# Tuning a helical minibinder against a STAS/SEC14 domain protein

A phenylalanine, large and aromatic, marks one end of the binding site on this target, a STAS/SEC14 domain-containing protein from Bacteria candidate phyla. The rest of the site mixes small nonpolar side chains with charged ones.

Target sequence: MAGISFFEHKGKKILYEDYSESTPAQLPGLLAEAKKIITSRPKGSVLALVNISKTKYDRAAVAAMKDFVKDNTPYIKASAIIGMEGITEVVFKGVVAFTGRKNLVVFNDEEKAKDYLAALE

Starting binder sequence: NKLEKIFKEFEKEFKKLLDKLLNNDLNPDEAREELKKVYKQFYKEMKKERDKSDDKEEVKEMMKQFELIYDVFKDFIKDIKEKKKKQ

Modelled complex:
Amino acid sequence: MAGISFFEHKGKKILYEDYSESTPAQLPGLLAEAKKIITSRPKGSVLALVNISKTKYDRAAVAAMKDFVKDNTPYIKASAIIGMEGITEVVFKGVVAFTGRKNLVVFNDEEKAKDYLAALE
Amino acid sequence: NKLEKIFKEFEKEFKKLLDKLLNNDLNPDEAREELKKVYKQFYKEMKKERDKSDDKEEVKEMMKQFELIYDVFKDFIKDIKEKKKKQ
Repeated sequence: MAGISFFEHKGKKILYEDYSESTPAQLPGLLAEAKKIITSRPKGSVLALVNISKTKYDRAAVAAMKDFVKDNTPYIKASAIIGMEGITEVVFKGVVAFTGRKNLVVFNDEEKAKDYLAALE
Repeated sequence: NKLEKIFKEFEKEFKKLLDKLLNNDLNPDEAREELKKVYKQFYKEMKKERDKSDDKEEVKEMMKQFELIYDVFKDFIKDIKEKKKKQ
């Protein structure tokens, strides 16, 4: 039941992007779902909680991630990332930095990540 | 496990290189040369452990992830270089 859905935390609407334990084959479909939701929102409006714990990659999945980040950046107010370890850190940072994206913070604790997003003005 | 240790050190070196590139401590051409050096060093170490290993599937998967990281980083450097040309 991992997937892409909104939830409320301390009065703020946050998009949960759960990619945890995704296979490379699953990842492009999840990204397409997230893109559809994000790009339907006003520019600069989306607060995203992103879970990449134990996500697995191949070249096609990484390419899909690059397009995803590029296309959705104008819509994201901020992203809080959980589950970033080892190889996922290199892959994710490499993909994100291409866009010049600065509104991304990494957390080890889901509650802290949610609190961060809810506290933004 | 020795393969996991080598791979973890490899990830650490790539993270350092990525940080230098993002902080403009290295230009894209310098980063590409450093990437080649790091790749060659860790490929040699991983191949040595592969030749000793009884678990061929684990080693195969580790090498596959190693190659993926290298390719991703190469593309990232290329993307940054192209972005800077447009400015």

The 87-residue binder began with its first and third helices against the target, reaching from target I87 across V90 to that phenylalanine, F98. Each candidate was made from, and compared with, the best design so far, called the parent. All structures and binding effects here were computed, and none was measured.

## Candidate 1: F76Y

F76Y was predicted to be neutral and was not kept. On the binder's third helix, phenylalanine had packed against target G94 and A97. Tyrosine retained G94 and hydrogen-bonded to the backbone of target V91, perhaps just offsetting the lost A97 contact.

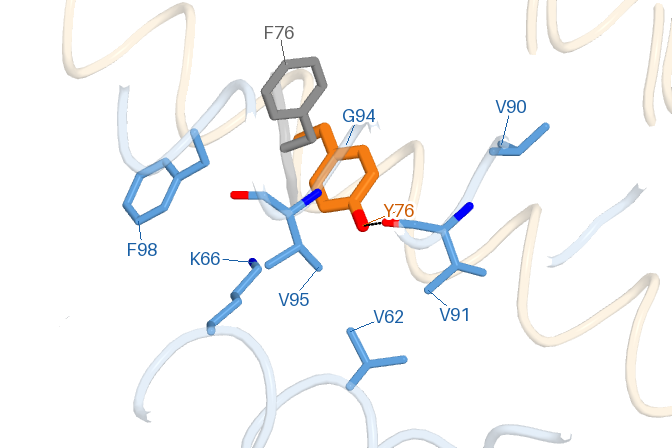
F76Y near target V91, G94 and V95, with the old side chain gray, the new one orange and target residues blue. Dashes in these pictures mark polar contacts in a single prediction; the discussion ignores those that don't recur across predictions.

## Candidate 2: I69A

I69A scored level with the parent, which stayed. Alanine still touched target I87 and V90, and binder F66 also reached I87, so a neighbor may have compensated for the smaller side chain.

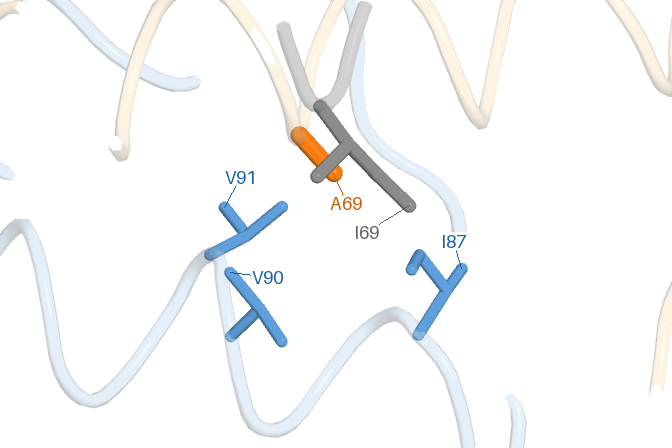
I69A beside target I87, V90 and V91.

## Candidate 3: L68N

L68N gave a large predicted gain and became the parent. Leucine had lain against target Y57, D58 and R59. Asparagine stayed against D58 and hydrogen-bonded to the Y57 backbone, suggesting that this loop suits a small polar partner.

Across the interface, binder F14 and L18 gained packing on target V90, and binder D19 formed a salt bridge with target K93, although binder F76 lost target A97.

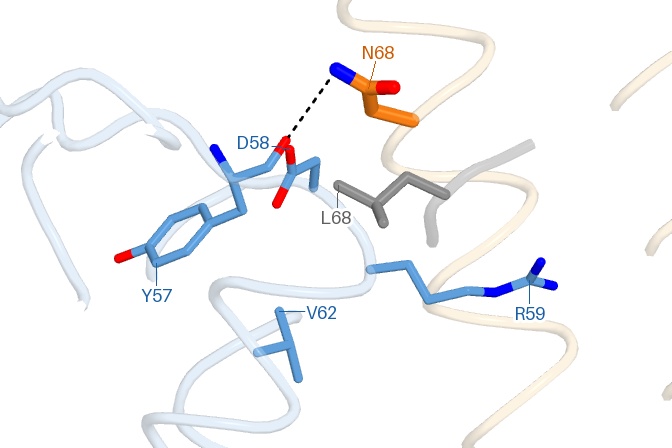
L68N beside target Y57, D58 and R59.

## Candidate 4: F14M, K15D, D71E, F73L

Together, F14M, K15D, D71E and F73L left predicted binding about unchanged and were dropped. Binder M14 and L73 only grazed target V90, where the phenylalanines had packed. The charge reversal at binder position 15 traded a salt bridge with target E89 for one with K93, while placing like charges together at E89. Binder E71 still lay against target R59.

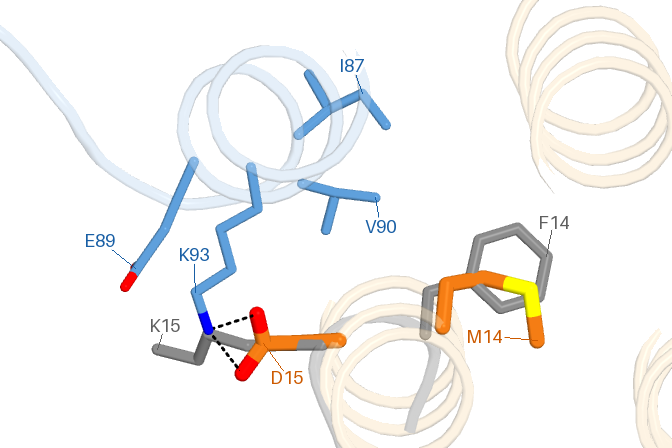
K15D and F14M near target E89, V90 and K93.

## Candidate 5: E11Q, D19E, N68H, K83R

With E11Q, D19E, N68H and K83R, predicted binding was much weaker, so the parent stood. Binder H68 lacked the hydrogen bond to target Y57, and binder E19 lost the salt bridge to target K93. Binder Q11 kept its packing, while R83 hydrogen-bonded to the backbone of target A97 as well as F98. Undoing the asparagine's bond is a plausible cause, though it was not isolated.

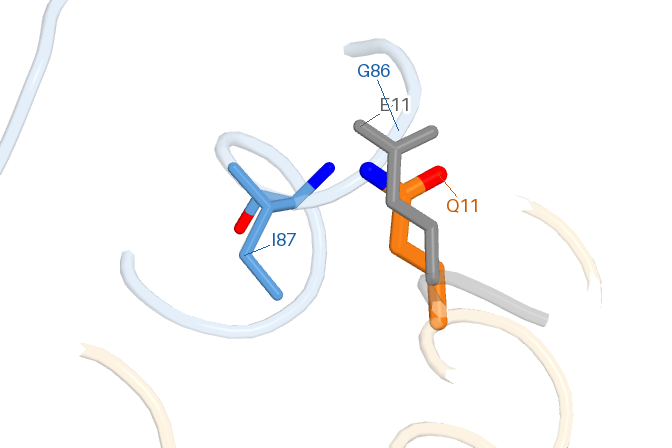
E11Q beside target G86 and I87.

## Candidate 6: F73Y, D75H, D79E, K83L

The combination of F73Y, D75H, D79E and K83L was predicted to be strongly deleterious and was discarded. In the parent, binder F73 packed on target V90, binder D75 and D79 paired with target R59 and K66, and binder K83 bonded to the target F98 backbone. The candidate could not be placed reliably, leaving no new contacts to interpret.

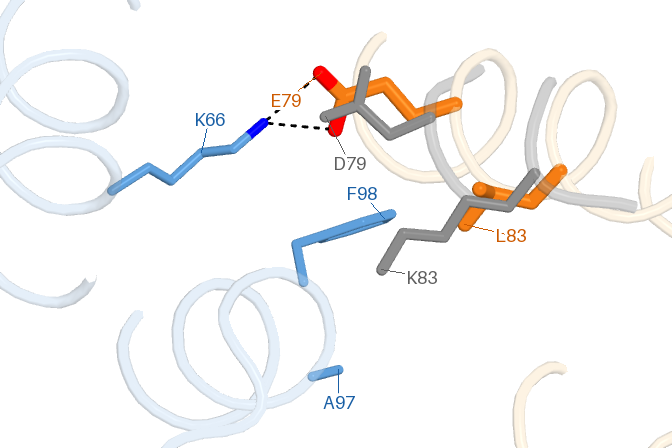
D79E and K83L near target K66, A97 and F98.

## Candidate 7: Q41L

Q41L was neutral in the predictions and was not retained. Neither side chain at this position on the binder's second helix made lasting contact with the target.

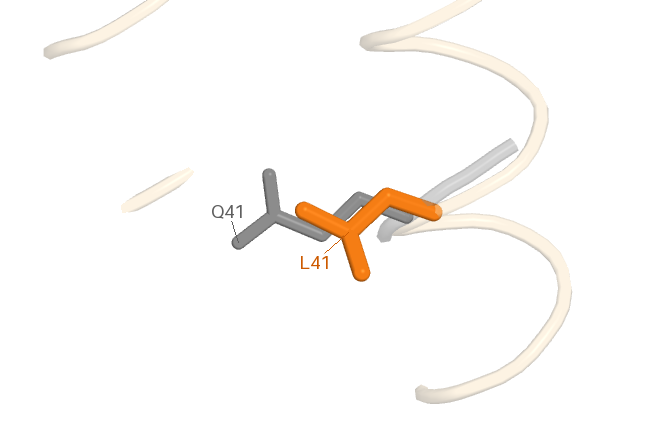
Q41L, with no target residue close enough to draw.

## Candidate 8: L18Y, I69F, D71N, K74A

L18Y, I69F, D71N and K74A together scored below the parent and were set aside. Binder Y18 gained a hydrogen bond to the target G94 backbone but left K93, and binder F69 kept target I87 but lost Y57. Binder N71 stayed on target R59, while K74A removed a like charge near it.

Binder F14, D19 and L22 also lost their contacts with target V90, K93 and A97, respectively. The added aromatic bulk may have disturbed the seating of the first helix.

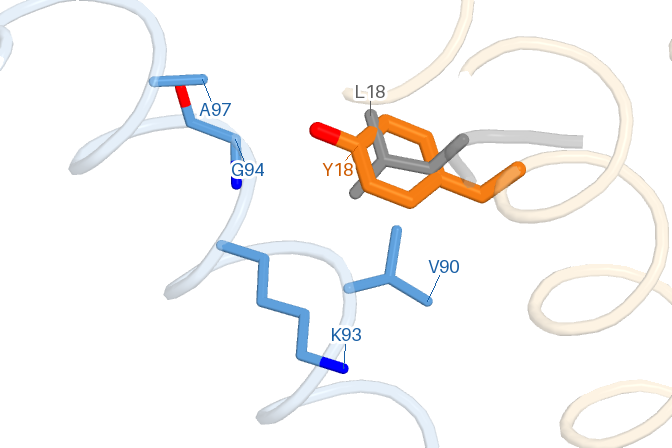
L18Y among target V90, K93, G94 and A97.

## Candidate 9: L18I, I69K, D75S, K83E

A large predicted loss followed L18I, I69K, D75S and K83E, and none was kept. No dependable binding geometry emerged. The set put a charge where binder I69 had packed on target I87, removed the acid paired with target R59, reshaped the contact with target V90 and K93, and reversed the charge beside target F98. Any of these could have contributed.

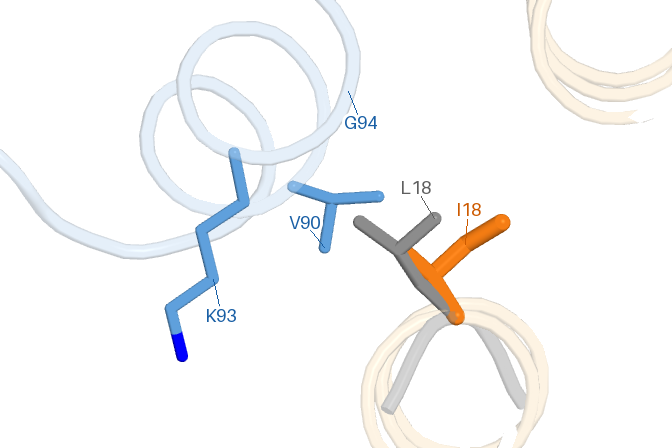
L18I near target V90, K93 and G94.

## Candidate 10: E11A, F14L, D71L, K83I

The modelled interaction got stronger with E11A, F14L, D71L and K83I, making this the new parent. Binder A11 still touched target G86 and I87, L14 kept target V90, and L71 lay against target R59. Binder I83 packed on target F98 in place of lysine's backbone hydrogen bond, and binder F7 gained target I87.

Three charged side chains had become nonpolar, which may have lowered the cost of shedding water on binding. No single substitution can take the credit.

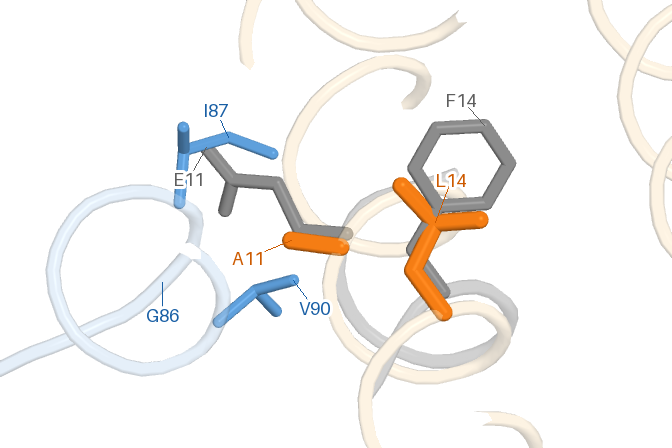
E11A and F14L beside target G86, I87 and V90.

## Candidate 11: K15S, I69L, V72I

K15S, I69L and V72I produced no clear predicted change, and the parent remained. Binder S15 replaced a salt bridge to target E89 with hydrogen bonds to E89 and K93. Binder L69 exchanged target Y57 for V90, while I72 added target Y57 and R59 to valine's contacts with D58 and V62. Broader contact did not by itself improve the prediction.

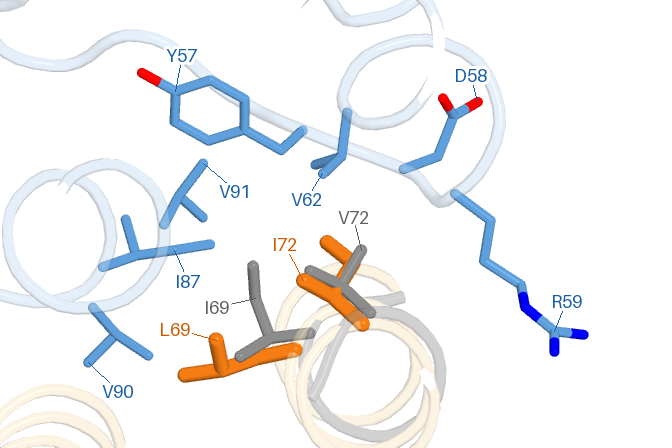
V72I and I69L near target Y57, R59, V62, I87 and V90.

## Candidate 12: F7L, K64R, I69L

F7L, K64R and I69L scored about even with the parent and were not adopted. Both new leucines kept packing on target I87, though binder L69 lost target Y57. Binder position 64 had no persistent target contact with either side chain.

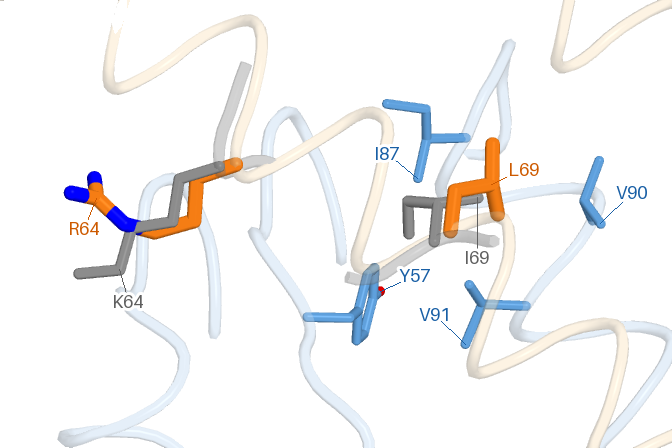
I69L and K64R, with target Y57, I87 and V90.

## Candidate 13: K15A, L35M, L71D

Predicted binding held steady with K15A, L35M and L71D, so the parent was unchanged. Binder A15 gave up both the salt bridge to target E89 and the repulsion from K93, which may have cancelled out. Binder D71 lay against target R59 as leucine had, and binder position 35 stayed out of the interface.

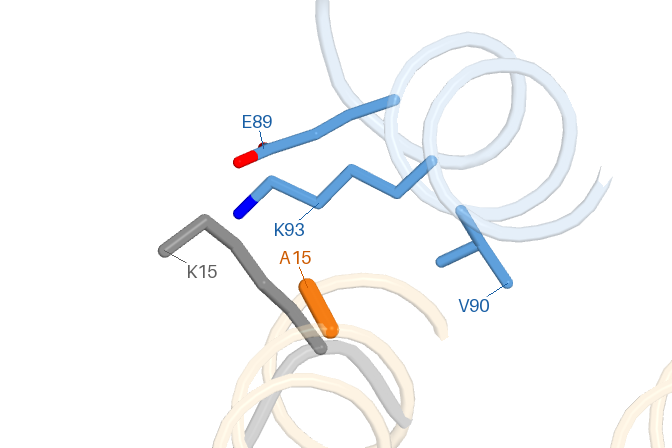
K15A near target E89, V90 and K93.

## Candidate 14: D75W

D75W was predicted to be deleterious and was rejected. Tryptophan packed against target R59, V62 and A63 but gave up aspartate's salt bridge to R59. Nearby, binder I80 replaced D79 against target F98. The charge pair appears to matter more than the added surface, consistent with the predicted losses in candidates carrying histidine or serine here.

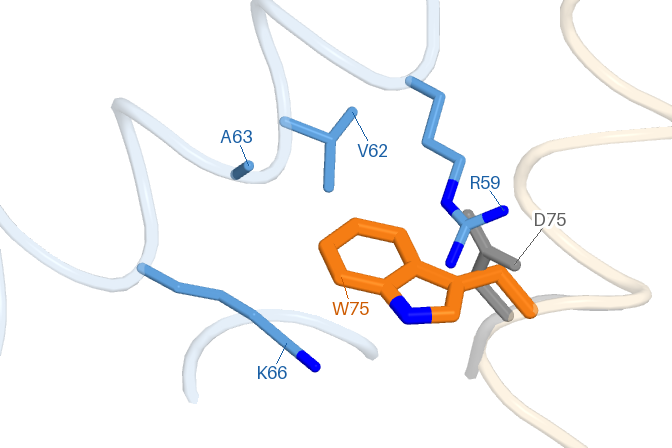
D75W beside target R59, V62 and A63.

## Candidate 15: L22I, L71I, D79N, I83L

L22I, L71I, D79N and I83L were collectively predicted to be neutral and were left behind. The leucine and isoleucine swaps preserved packing on target A97, R59 and F98. Binder N79 lost the salt bridge to target K66, perhaps offset by new packing of binder L18 on target G94 and binder I80 on target F98.

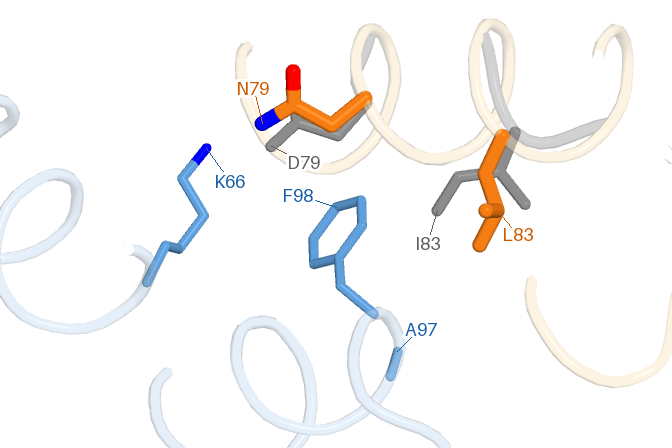
D79N and I83L near target K66, A97 and F98.

## Candidate 16: A11M, L18F, V72K

A11M, L18F and V72K scored far below the parent and were discarded. The modelled complex was too uncertain to show new contacts. Larger side chains facing target G86 and K93 may have crowded the first helix, and lysine may have been ill suited to the spot against target V62.

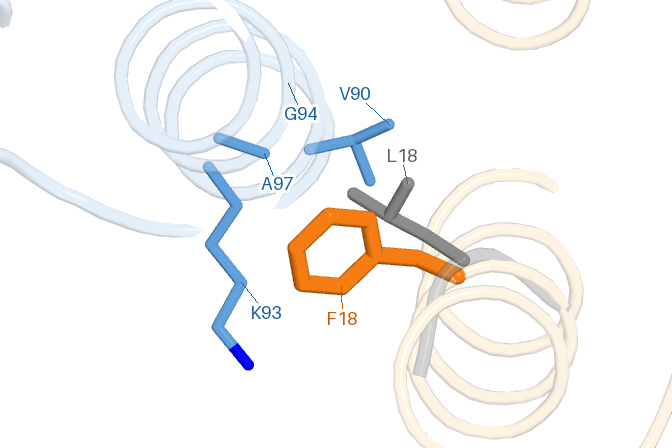
L18F laid onto the parent's pose, near target V90, K93, G94 and A97.

## Candidate 17: K15S, V72I, K78Q

With K15S, V72I and K78Q, the modelled interaction stayed much the same, as did the parent. Binder S15 hydrogen-bonded only to target K93 this time. Binder I72 again added target Y57 and R59, while binder I69 lost Y57. Neither lysine nor glutamine at binder position 78 held a steady contact.

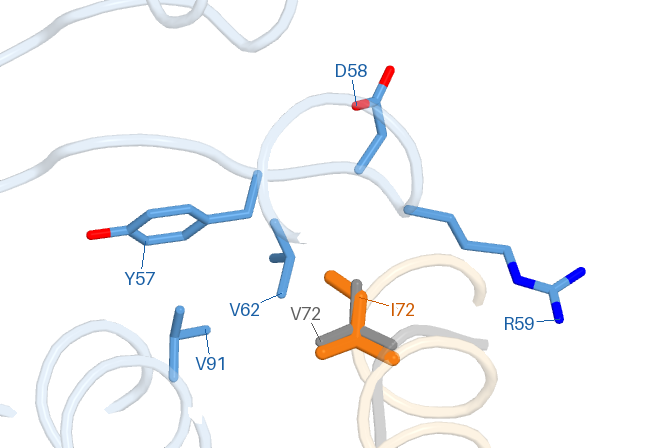
V72I among target Y57, D58, R59 and V62.

## Candidate 18: F7L, K15S, D51K

F7L, K15S and D51K were together predicted to be beneficial and were kept. Binder L7 remained on target I87, and S15 hydrogen-bonded to target E89 and K93 without lysine's repulsion from K93. Binder E61 gained packing on target K56, and binder I69 shifted from target Y57 to V90.

F7L and K15S had each appeared in neutral candidates, and binder position 51 made no steady target contact, so the contacts do not fully explain the gain.

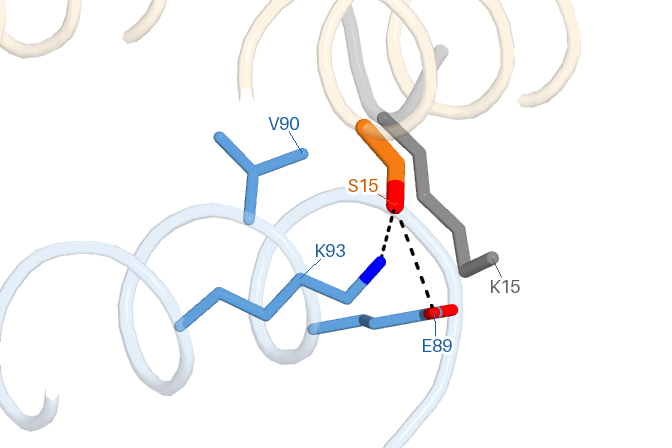
K15S beside target E89, V90 and K93.

## The final design

Candidate 18 was the best overall, with a confidently modelled interface and predicted binding far stronger than the start. It carried F7L, E11A, F14L, K15S, D51K, L68N, D71L and K83I.

Final binder sequence: NKLEKILKEFAKELSKLLDKLLNNDLNPDEAREELKKVYKQFYKEMKKERKKSDDKEEVKEMMKQFENIYLVFKDFIKDIKEIKKKQ

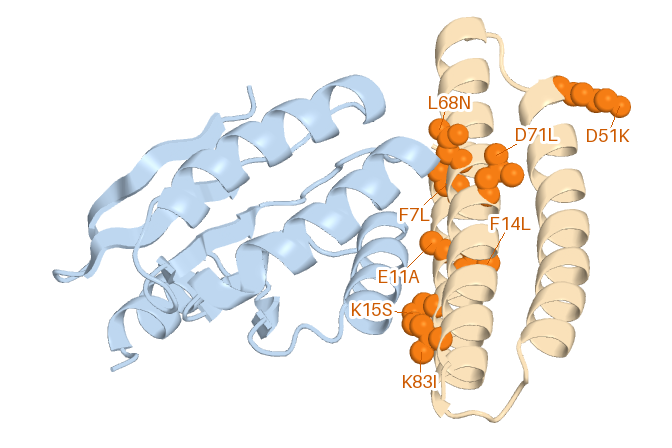
The final complex, with the target pale blue, the binder pale orange and side chains that differ from the start as orange spheres.

## What this target wants from a binder

The predictions favored asparagine at binder position 68, hydrogen-bonded to the target Y57 backbone, and aspartate at 75, paired with target R59. These had the clearest support from single substitutions.

They also favored nonpolar cover along the target helix: binder L7, A11 and I69 on target I87, binder L14 and F73 on target V90, binder F76 over target G94, and binder L22 and I83 on target A97 and F98. Binder V72 covered target V62. Around this packing, binder S15 and D19 engaged target K93, and binder E61 and D79 paired with target K56 and K66. Binder positions 15 and 71 tolerated varied chemistry.

The predictions argued against trading the acid at binder position 75 for bulk. More tentatively, since these changes only came in groups, they disfavored replacing binder L18 or N68, or putting lysine at binder positions 69 or 72.